User: The target is the CRISPR system Cms protein Csm2 from Thermotoga.

Target sequence: MEKENISLKKDVKELVREAERLSQELKKLKLNTTQLRKFHGYLTKIWSKYIYRKNEYSDHPEVFRKEILDDIHFMKIFLAYQVGRGQSGVEKLKETLEPLIDEIENGKDFEKFKKFYDAIVAYHKFYLSKENSEEDK

Starting nanobody, numbered sequentially: EVQLVESGGGLVQAGGSLGLSCSASGLTFDFDIMGWYRQAPGKQREFVARILAKIPPDYADTVKGRFTISRDNAKNTVYLQMNSLKPEDTAVYYCSSLTLDDRRYWGQGTLVTVSS

Predicted starting complex, target first:
């Protein structure tokens, strides 16, 4: 039975378990690792900006909203574009990530989202390497 | 700065046991794929074991059932317990980290010698 209730309201331990399950599904859907890395690249850029000024964003939610949330919403546009191009597995990624992005209201929510996506990338990489252990070390 | 420091290598008799550890610093650690590799004289470095978070580790066929990799995230440390050692396990053992952005880091290596 598939669980449809991935939410940033869950604790980090549950989110990481859901990330592992999703990574296995994305592998079955043969998600292009390049697309995962592109999204991770976008997220890492935003994350670096956030971390550098974390205290300011904590003190000034409007600045967080203008500078961080707007950048995160731009990532949703990238996801929609990739589905329109027919990329394998990107539809599942979009369906999972967009509701979570919509839940982000503050830095704490963003931190949970970052961990969730990092976990997806890590598990996806691990399981792909496991299949290619003779060739990819 | 990323640093991986192995310890625990030495001389052991065939059939014996030895525990290796790898202290990691400068890593975010939580989602890095940590592993052990080894290199025998005249051979290419080969995979031994790797671990990510709490999912079941992955092992080379030649060490399955004899070696156990584990991690302690609080100490940023990865362990390799080696049991039922054979002369063909003789090698320099390297700790490795593969980061989320596909950077691979290596430790200095620790020599394990298994005598018959």
């Amino acid at each position: 039975m598939e669980k449809e209730n991935i939410s940033l309201k869950k604790d980090v331990k549950e989110l990481v378990r859901e990330a592992e399950r999703l990574s296995q599904e994305l592998k079955k859907l043969k998600l292009n690792t390049t697309q995962l890395r592109k999204f991770h690249g976008y997220l890492t850029k935003i994350w670096s900006k956030y971390i550098y000024r974390k205290n300011e964003y904590s003190d000034h939610p409007e600045v967080f909203r203008k500078e961080i949330l707007d950048d995160i919403h731009f990532m949703k546009i990238f996801l929609a574009y990739q589905v329109g191009r027919g990329q394998s597995g990107v539809e599942k990624l979009k369906e999972t990530l967009e509701p979570l992005i919509d839940e982000i209201e503050n830095g704490k929510d963003f931190e949970k989202f970052k961990k969730f996506y990092d976990a997806i990338v890590a598990y996806h990489k691990f399981y792909l390497s496991k299949e290619n252990s003779e060739e990819d070390k | 700065e990323v640093q991986l420091v192995e310890s625990g290598g030495g001389l052991v008799q065939a059939g014996g046991s030895l525990g290796l550890s790898c202290s990691a610093s400068g890593l975010t650690f939580d989602f890095d794929i940590m592993g052990w590799y080894r290199q025998a004289p005249g051979k290419q470095r080969e995979f031994v074991a790797r671990i990510l978070a709490k999912i079941p580790p992955d092992y080379a066929d030649t060490v399955k059932g004899r070696f156990t990799i584990s991690r302690d995230n609080a100490k940023n440390t990865v362990y390799l317990q080696m049991n039922s050692l054979k002369p063909e396990d003789t090698a320099v053992y390297y700790c490795s980290s593969l980061t989320l952005d596909d950077r691979r880091y290596w430790g200095q290596g620790t020599l394990v010698t298994v005598s018959s």

Model: Every structure and effect on binding described here is a computed prediction, not a measurement.

User: What does I33V/R50D do to the nanobody?

Model: It comes out far behind in the prediction, with no reliable placement on the target. In the parent, Ile33 in CDR1 rests against target Lys125 and Phe126, while Arg50 in CDR2 hydrogen-bonds to the Phe126 backbone and contacts Lys130. Valine is shorter and aspartate cannot donate that bond, so either could contribute.

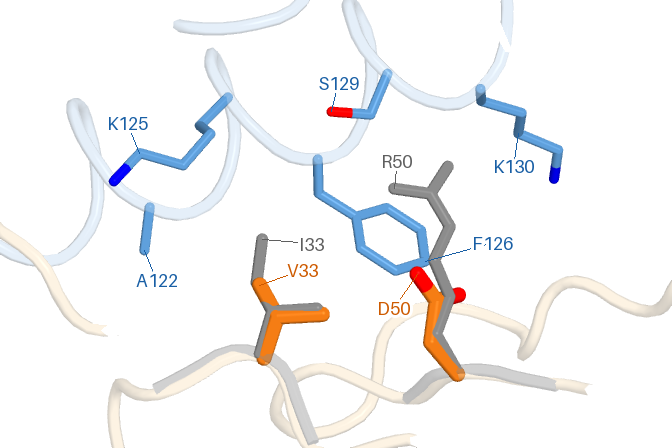
I33V/R50D overlaid on the parent's pose near target Lys125, Phe126 and Lys130, with old side chains gray, new ones orange and target residues blue. Here and below, any dashes link polar atoms that lie close in one sampled model; the discussion ignores those that don't recur across predictions.

User: How about I51F/D58T/L100I?

Model: That variant ranks worse, and its pose is uncertain. The parent's Leu100 in CDR3 nestles among target His40, Asp118, Val121 and Ala122, where isoleucine's branch near the backbone may fit poorly. In CDR2, Asp58 lies against target Lys130 and Ile51 only grazes Phe126. The three effects cannot be separated.

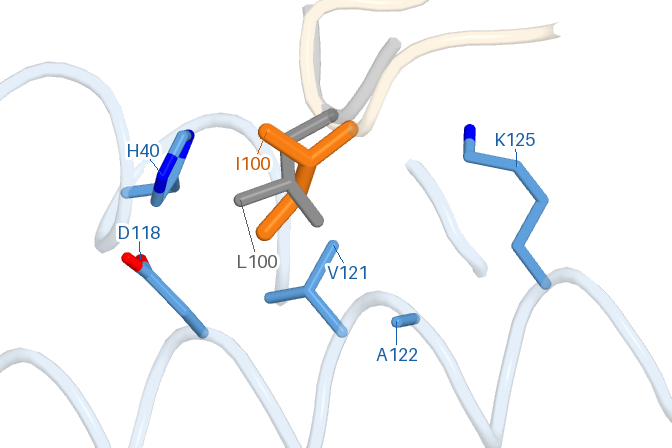
L100I beside target His40, Asp118, Val121 and Ala122.

User: And F31L/D32N/A53G?

Model: This ranks better and becomes the parent. In CDR1, Leu31 keeps phenylalanine's contacts with target Lys115, Asp118 and Ala119 but gives up Val16 and Ala122. Position 32 has no consistent contact either way, and Gly53 in CDR2 largely withdraws from target Tyr123. The nanobody's Arg50 gains a hydrogen bond to target Ser129, while its Thr99 loses a backbone bond to Lys125. Smaller side chains may let the loops settle differently.

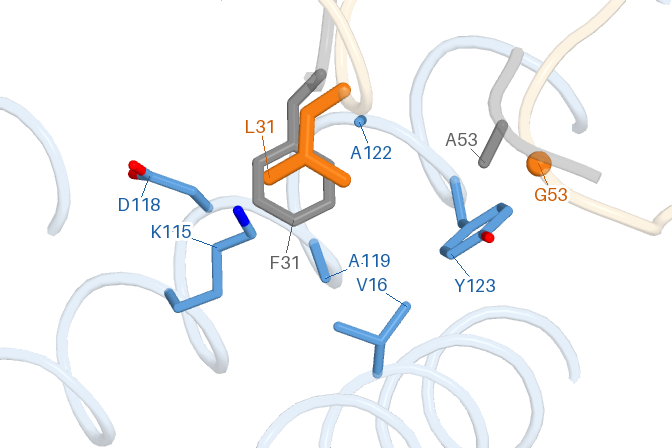
F31L and A53G near target Val16, Lys115, Asp118, Ala119 and Tyr123.

User: What happens with L31M/L98E?

Model: The pair is expected to reduce affinity. Met31 still touches target Asp118 and Ala119 but loses Lys115. Glu98 in CDR3 keeps leucine's contact with target Lys125 and adds a salt bridge to it. That lysine already pairs with the nanobody's Asp102, so a second acid may add little.

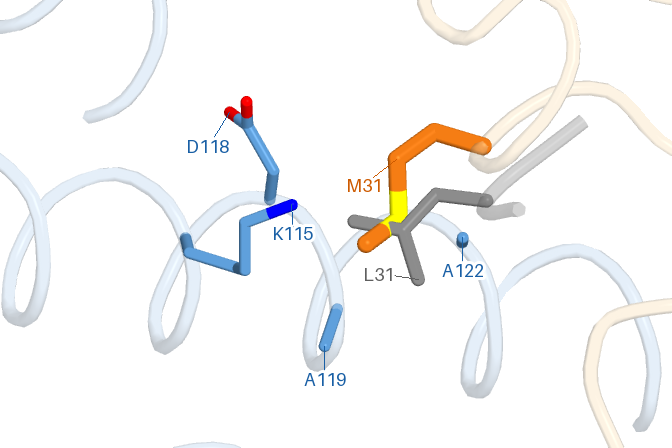
L31M next to target Lys115, Asp118 and Ala119.

User: What about L31I/I51F?

Model: It is predicted to destabilize the complex severely, leaving no trustworthy pose. Isoleucine may not reproduce Leu31's fit against target Lys115, Asp118 and Ala119. The nanobody's Ile51 hardly meets the target, so a ring there might instead disturb CDR2 itself. I51F has now appeared in two variants that fall behind, though never alone.

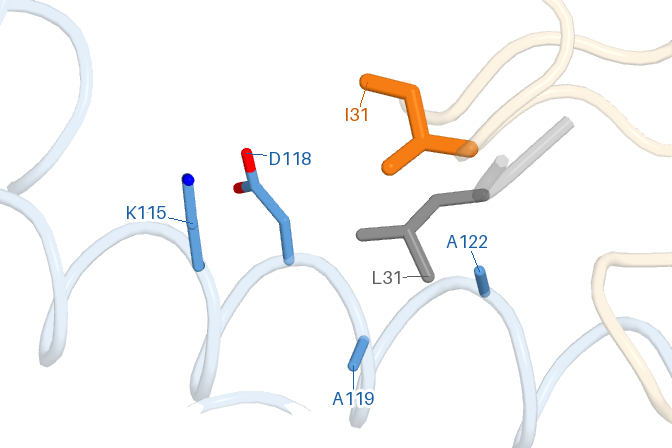
L31I facing target Lys115, Asp118 and Ala119.

User: How does R50L/R104Q fare?

Model: Far worse in the ranking, with no dependable binding mode. The parent's Arg50 hydrogen-bonds to target Ser129 and the Phe126 backbone, and Arg104 in CDR3 bonds to the backbone of target Lys137. Leucine's side chain cannot form such bonds and glutamine has less reach, which plausibly weakens both attachments.

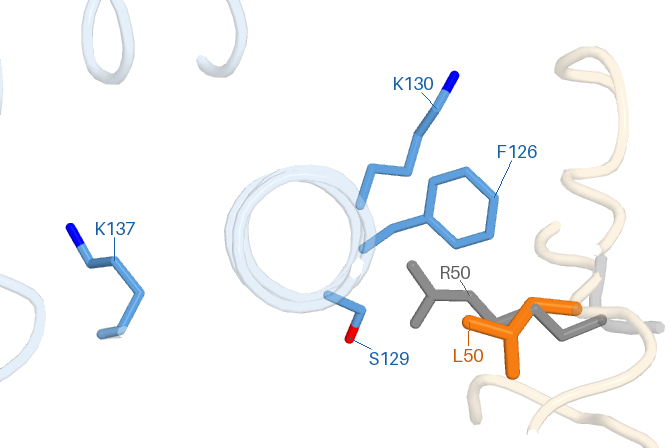
R50L near target Phe126, Ser129 and Lys130.

User: What is the effect of L98A/L100M/D102G in CDR3?

Model: The combination is predicted to be very harmful. Ala98 and Gly102 only brush target Lys125, and Asp102's salt bridges to target Arg37 and Lys125 vanish. Met100 retains target Asp118 and Ala122 but loses His40, Val121 and a backbone hydrogen bond to Arg37. Losing charge pairing and nonpolar contact together probably explains the drop.

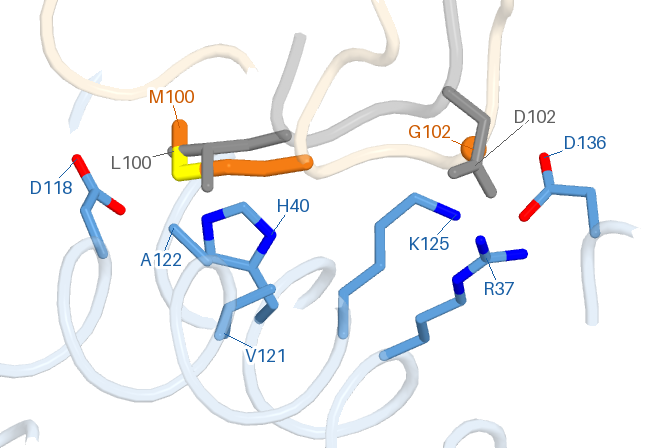
L100M and D102G among target Arg37, His40, Asp118, Val121 and Lys125.

User: And F29L/I55G?

Model: This variant comes out ahead in the prediction and is the new parent. Position 29 in CDR1 has no lasting target contact before or after. Ile55 in CDR2 lies against target Glu20, Tyr123, Phe126 and Tyr127, and glycine surrenders nearly all of that. Elsewhere, the nanobody's Phe47 gains contact with target Glu134 and its Arg50 with Lys137, although that pairs like charges, as does its Glu46 nearing Glu134. The contacts do not clearly explain the gain; glycine may ease the loop's turn.

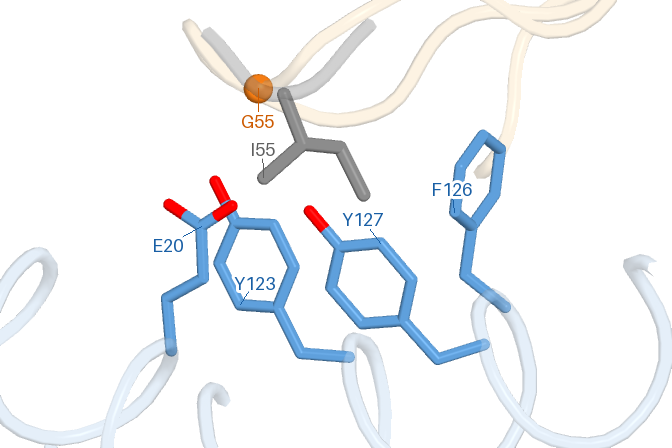
I55G beside target Glu20, Tyr123, Phe126 and Tyr127.

User: What does L52I/D102R do?

Model: It ranks far worse, and the pose is unresolved. The parent's Leu52 in CDR2 fits against target Ala122, Tyr123 and Phe126, with a backbone hydrogen bond to Tyr123, and isoleucine may distort that fit. Arg102 would put a positive charge where aspartate pairs with target Arg37 and Lys125, so repulsion is likely.

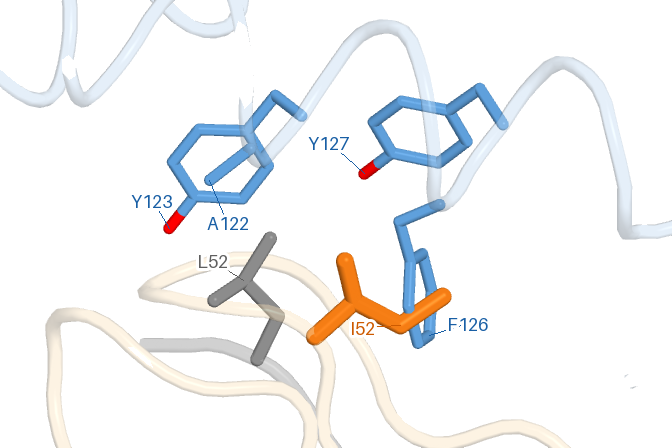
L52I overlaid on the parent's pose by target Ala122, Tyr123 and Phe126.

User: How about R50Y/K54P/R104N?

Model: A large loss of affinity is expected, and no convincing complex emerges. The two arginines again give way, putting their hydrogen bonds to target Phe126, Ser129 and Lys137 at risk. The nanobody's Lys54 only skims target Tyr123, but proline could constrain the CDR2 backbone.

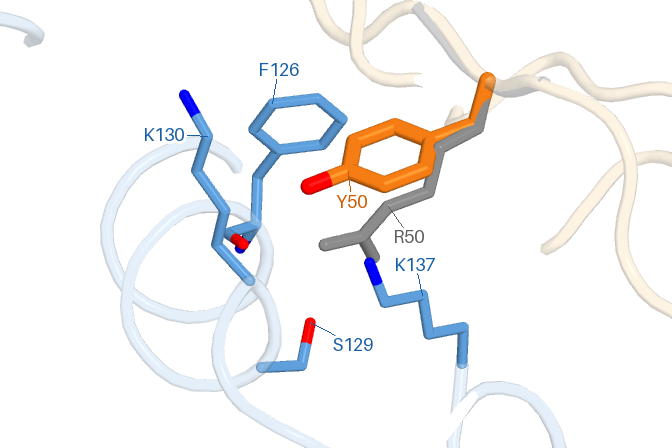
R50Y overlaid on the parent's pose near target Phe126, Ser129 and Lys137.

User: And I51L/G53R/L100I?

Model: The prediction puts it far behind, without a settled pose. The parent's Ile51 and Gly53 make only glancing contact with target Phe126 and Tyr123, respectively, and a bulky Arg53 may crowd the loop. Ile100 again alters the shape presented to target Asp118, Val121 and Ala122, but its share of the loss is unknown.

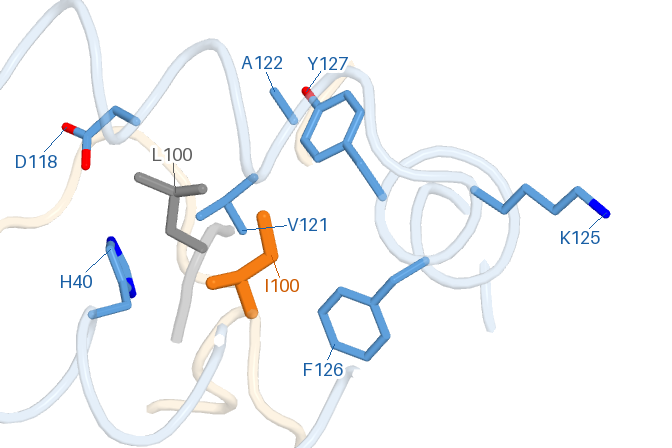
L100I against target Asp118, Val121 and Ala122.

User: What comes of G53D/D58N/T99G?

Model: It ranks worse than the parent. Asp53 gains a hydrogen bond to target Tyr123, and Gly99 preserves the backbone bond to Lys125 that Thr99 makes in this parent. Asn58 keeps target Lys130 and adds Phe126, but lacks aspartate's salt bridge to Lys137. The nanobody's Phe47 also leaves target Glu134 and Lys137, so loosening at that end may outweigh the new contacts.

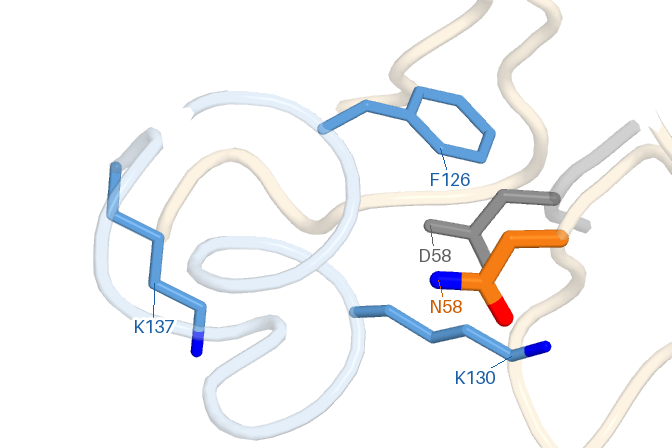
D58N near target Phe126, Lys130 and Lys137.

User: What about R50G/L52E/D102W?

Model: This is predicted to be highly harmful, and its placement is unreliable. Glycine removes Arg50's side-chain hydrogen bonds, Glu52 brings charge to the largely nonpolar patch of target Ala122, Tyr123 and Phe126, and Trp102 cannot form salt bridges with target Arg37 and Lys125. Any of these could matter.

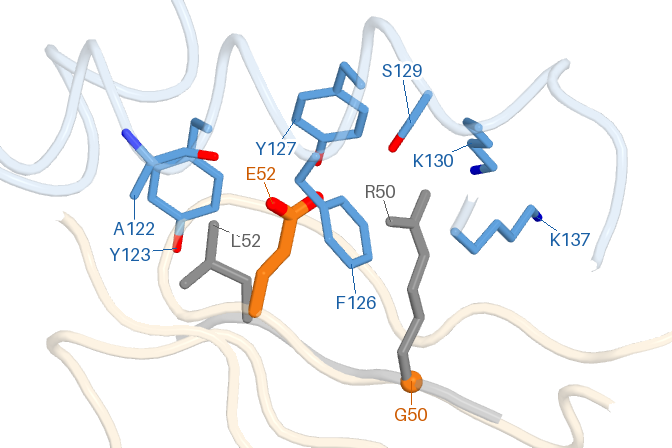
L52E and R50G overlaid on the parent's pose beside target Ala122, Tyr123, Phe126 and Ser129.

User: How does L52M/G53A compare?

Model: It is predicted to destabilize the complex greatly. Met52 still meets target Ala122, Tyr123 and Phe126, but the backbone hydrogen bond to Tyr123 disappears. Ala53, like glycine, scarcely reaches that tyrosine. In the framework, Tyr37 loses its bond to the target Lys137 backbone and Phe47 loses target Glu134, suggesting that modest CDR2 changes can shift the whole nanobody.

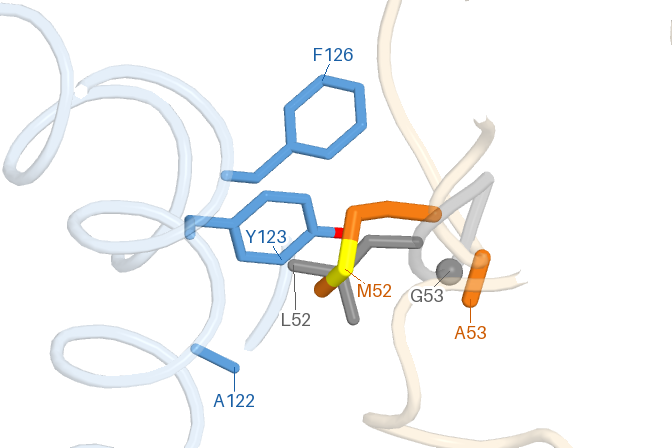
L52M and G53A by target Ala122, Tyr123 and Phe126.

User: And L52F/G55I/D58L?

Model: That ranks far worse, with no credible pose. Phe52 may be too bulky for leucine's place against target Tyr123 and Phe126, and Leu58 cannot keep the salt bridge to target Lys137. Ile55 restores a side chain that earlier parents accommodate, so it is unlikely to explain the lost pose alone.

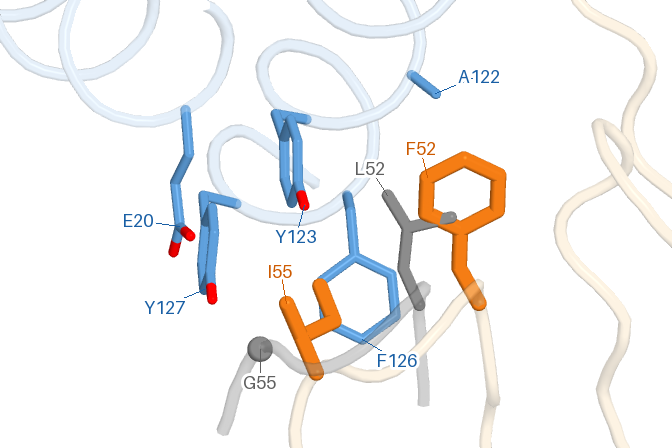
L52F and G55I near target Glu20, Tyr123, Phe126 and Tyr127.

User: Which design is best overall?

Model: The parent carrying F29L/F31L/D32N/A53G/I55G. It ranks far better than the starting nanobody, and its interface is predicted with confidence.

Its sequence: EVQLVESGGGLVQAGGSLGLSCSASGLTLDLNIMGWYRQAPGKQREFVARILGKGPPDYADTVKGRFTISRDNAKNTVYLQMNSLKPEDTAVYYCSSLTLDDRRYWGQGTLVTVSS

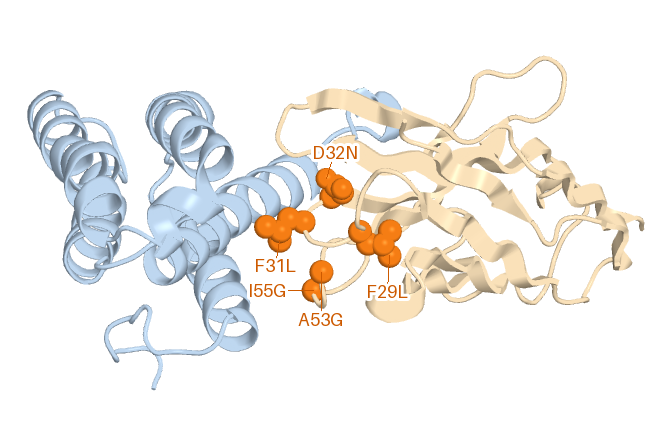
The final complex, with the target pale blue, the nanobody pale orange and side chains that differ from the start as orange spheres.

User: What does this target want from a binder?

Model: The predictions favor nonpolar side chains along the target helix from Lys115 to Phe126. Binder Leu31 covers Lys115, Asp118 and Ala119; Leu100 covers Asp118, Val121 and Ala122; Leu52 covers Ala122, Tyr123 and Phe126; and Ile33 covers Lys125 and Phe126.

Around these, they favor acids facing the target's positive charges: binder Asp30 with Lys115, Asp102 with Arg37 and Lys125, and Asp58 with Lys137. Binder Arg50 supplies hydrogen bonds to target Phe126 and Ser129, while Tyr37 and Arg104 hold the target Lys137 backbone. Glycine at binder positions 53 and 55 accompanies the gains despite making less contact.

They disfavor replacing binder Arg50, removing or reversing the charge at 102, and exchanging the leucines at 31, 52 and 100, even for isoleucine or methionine. An added salt bridge or hydrogen bond does not guarantee a better rank. Since every variant combines substitutions, these preferences at individual positions remain inferences.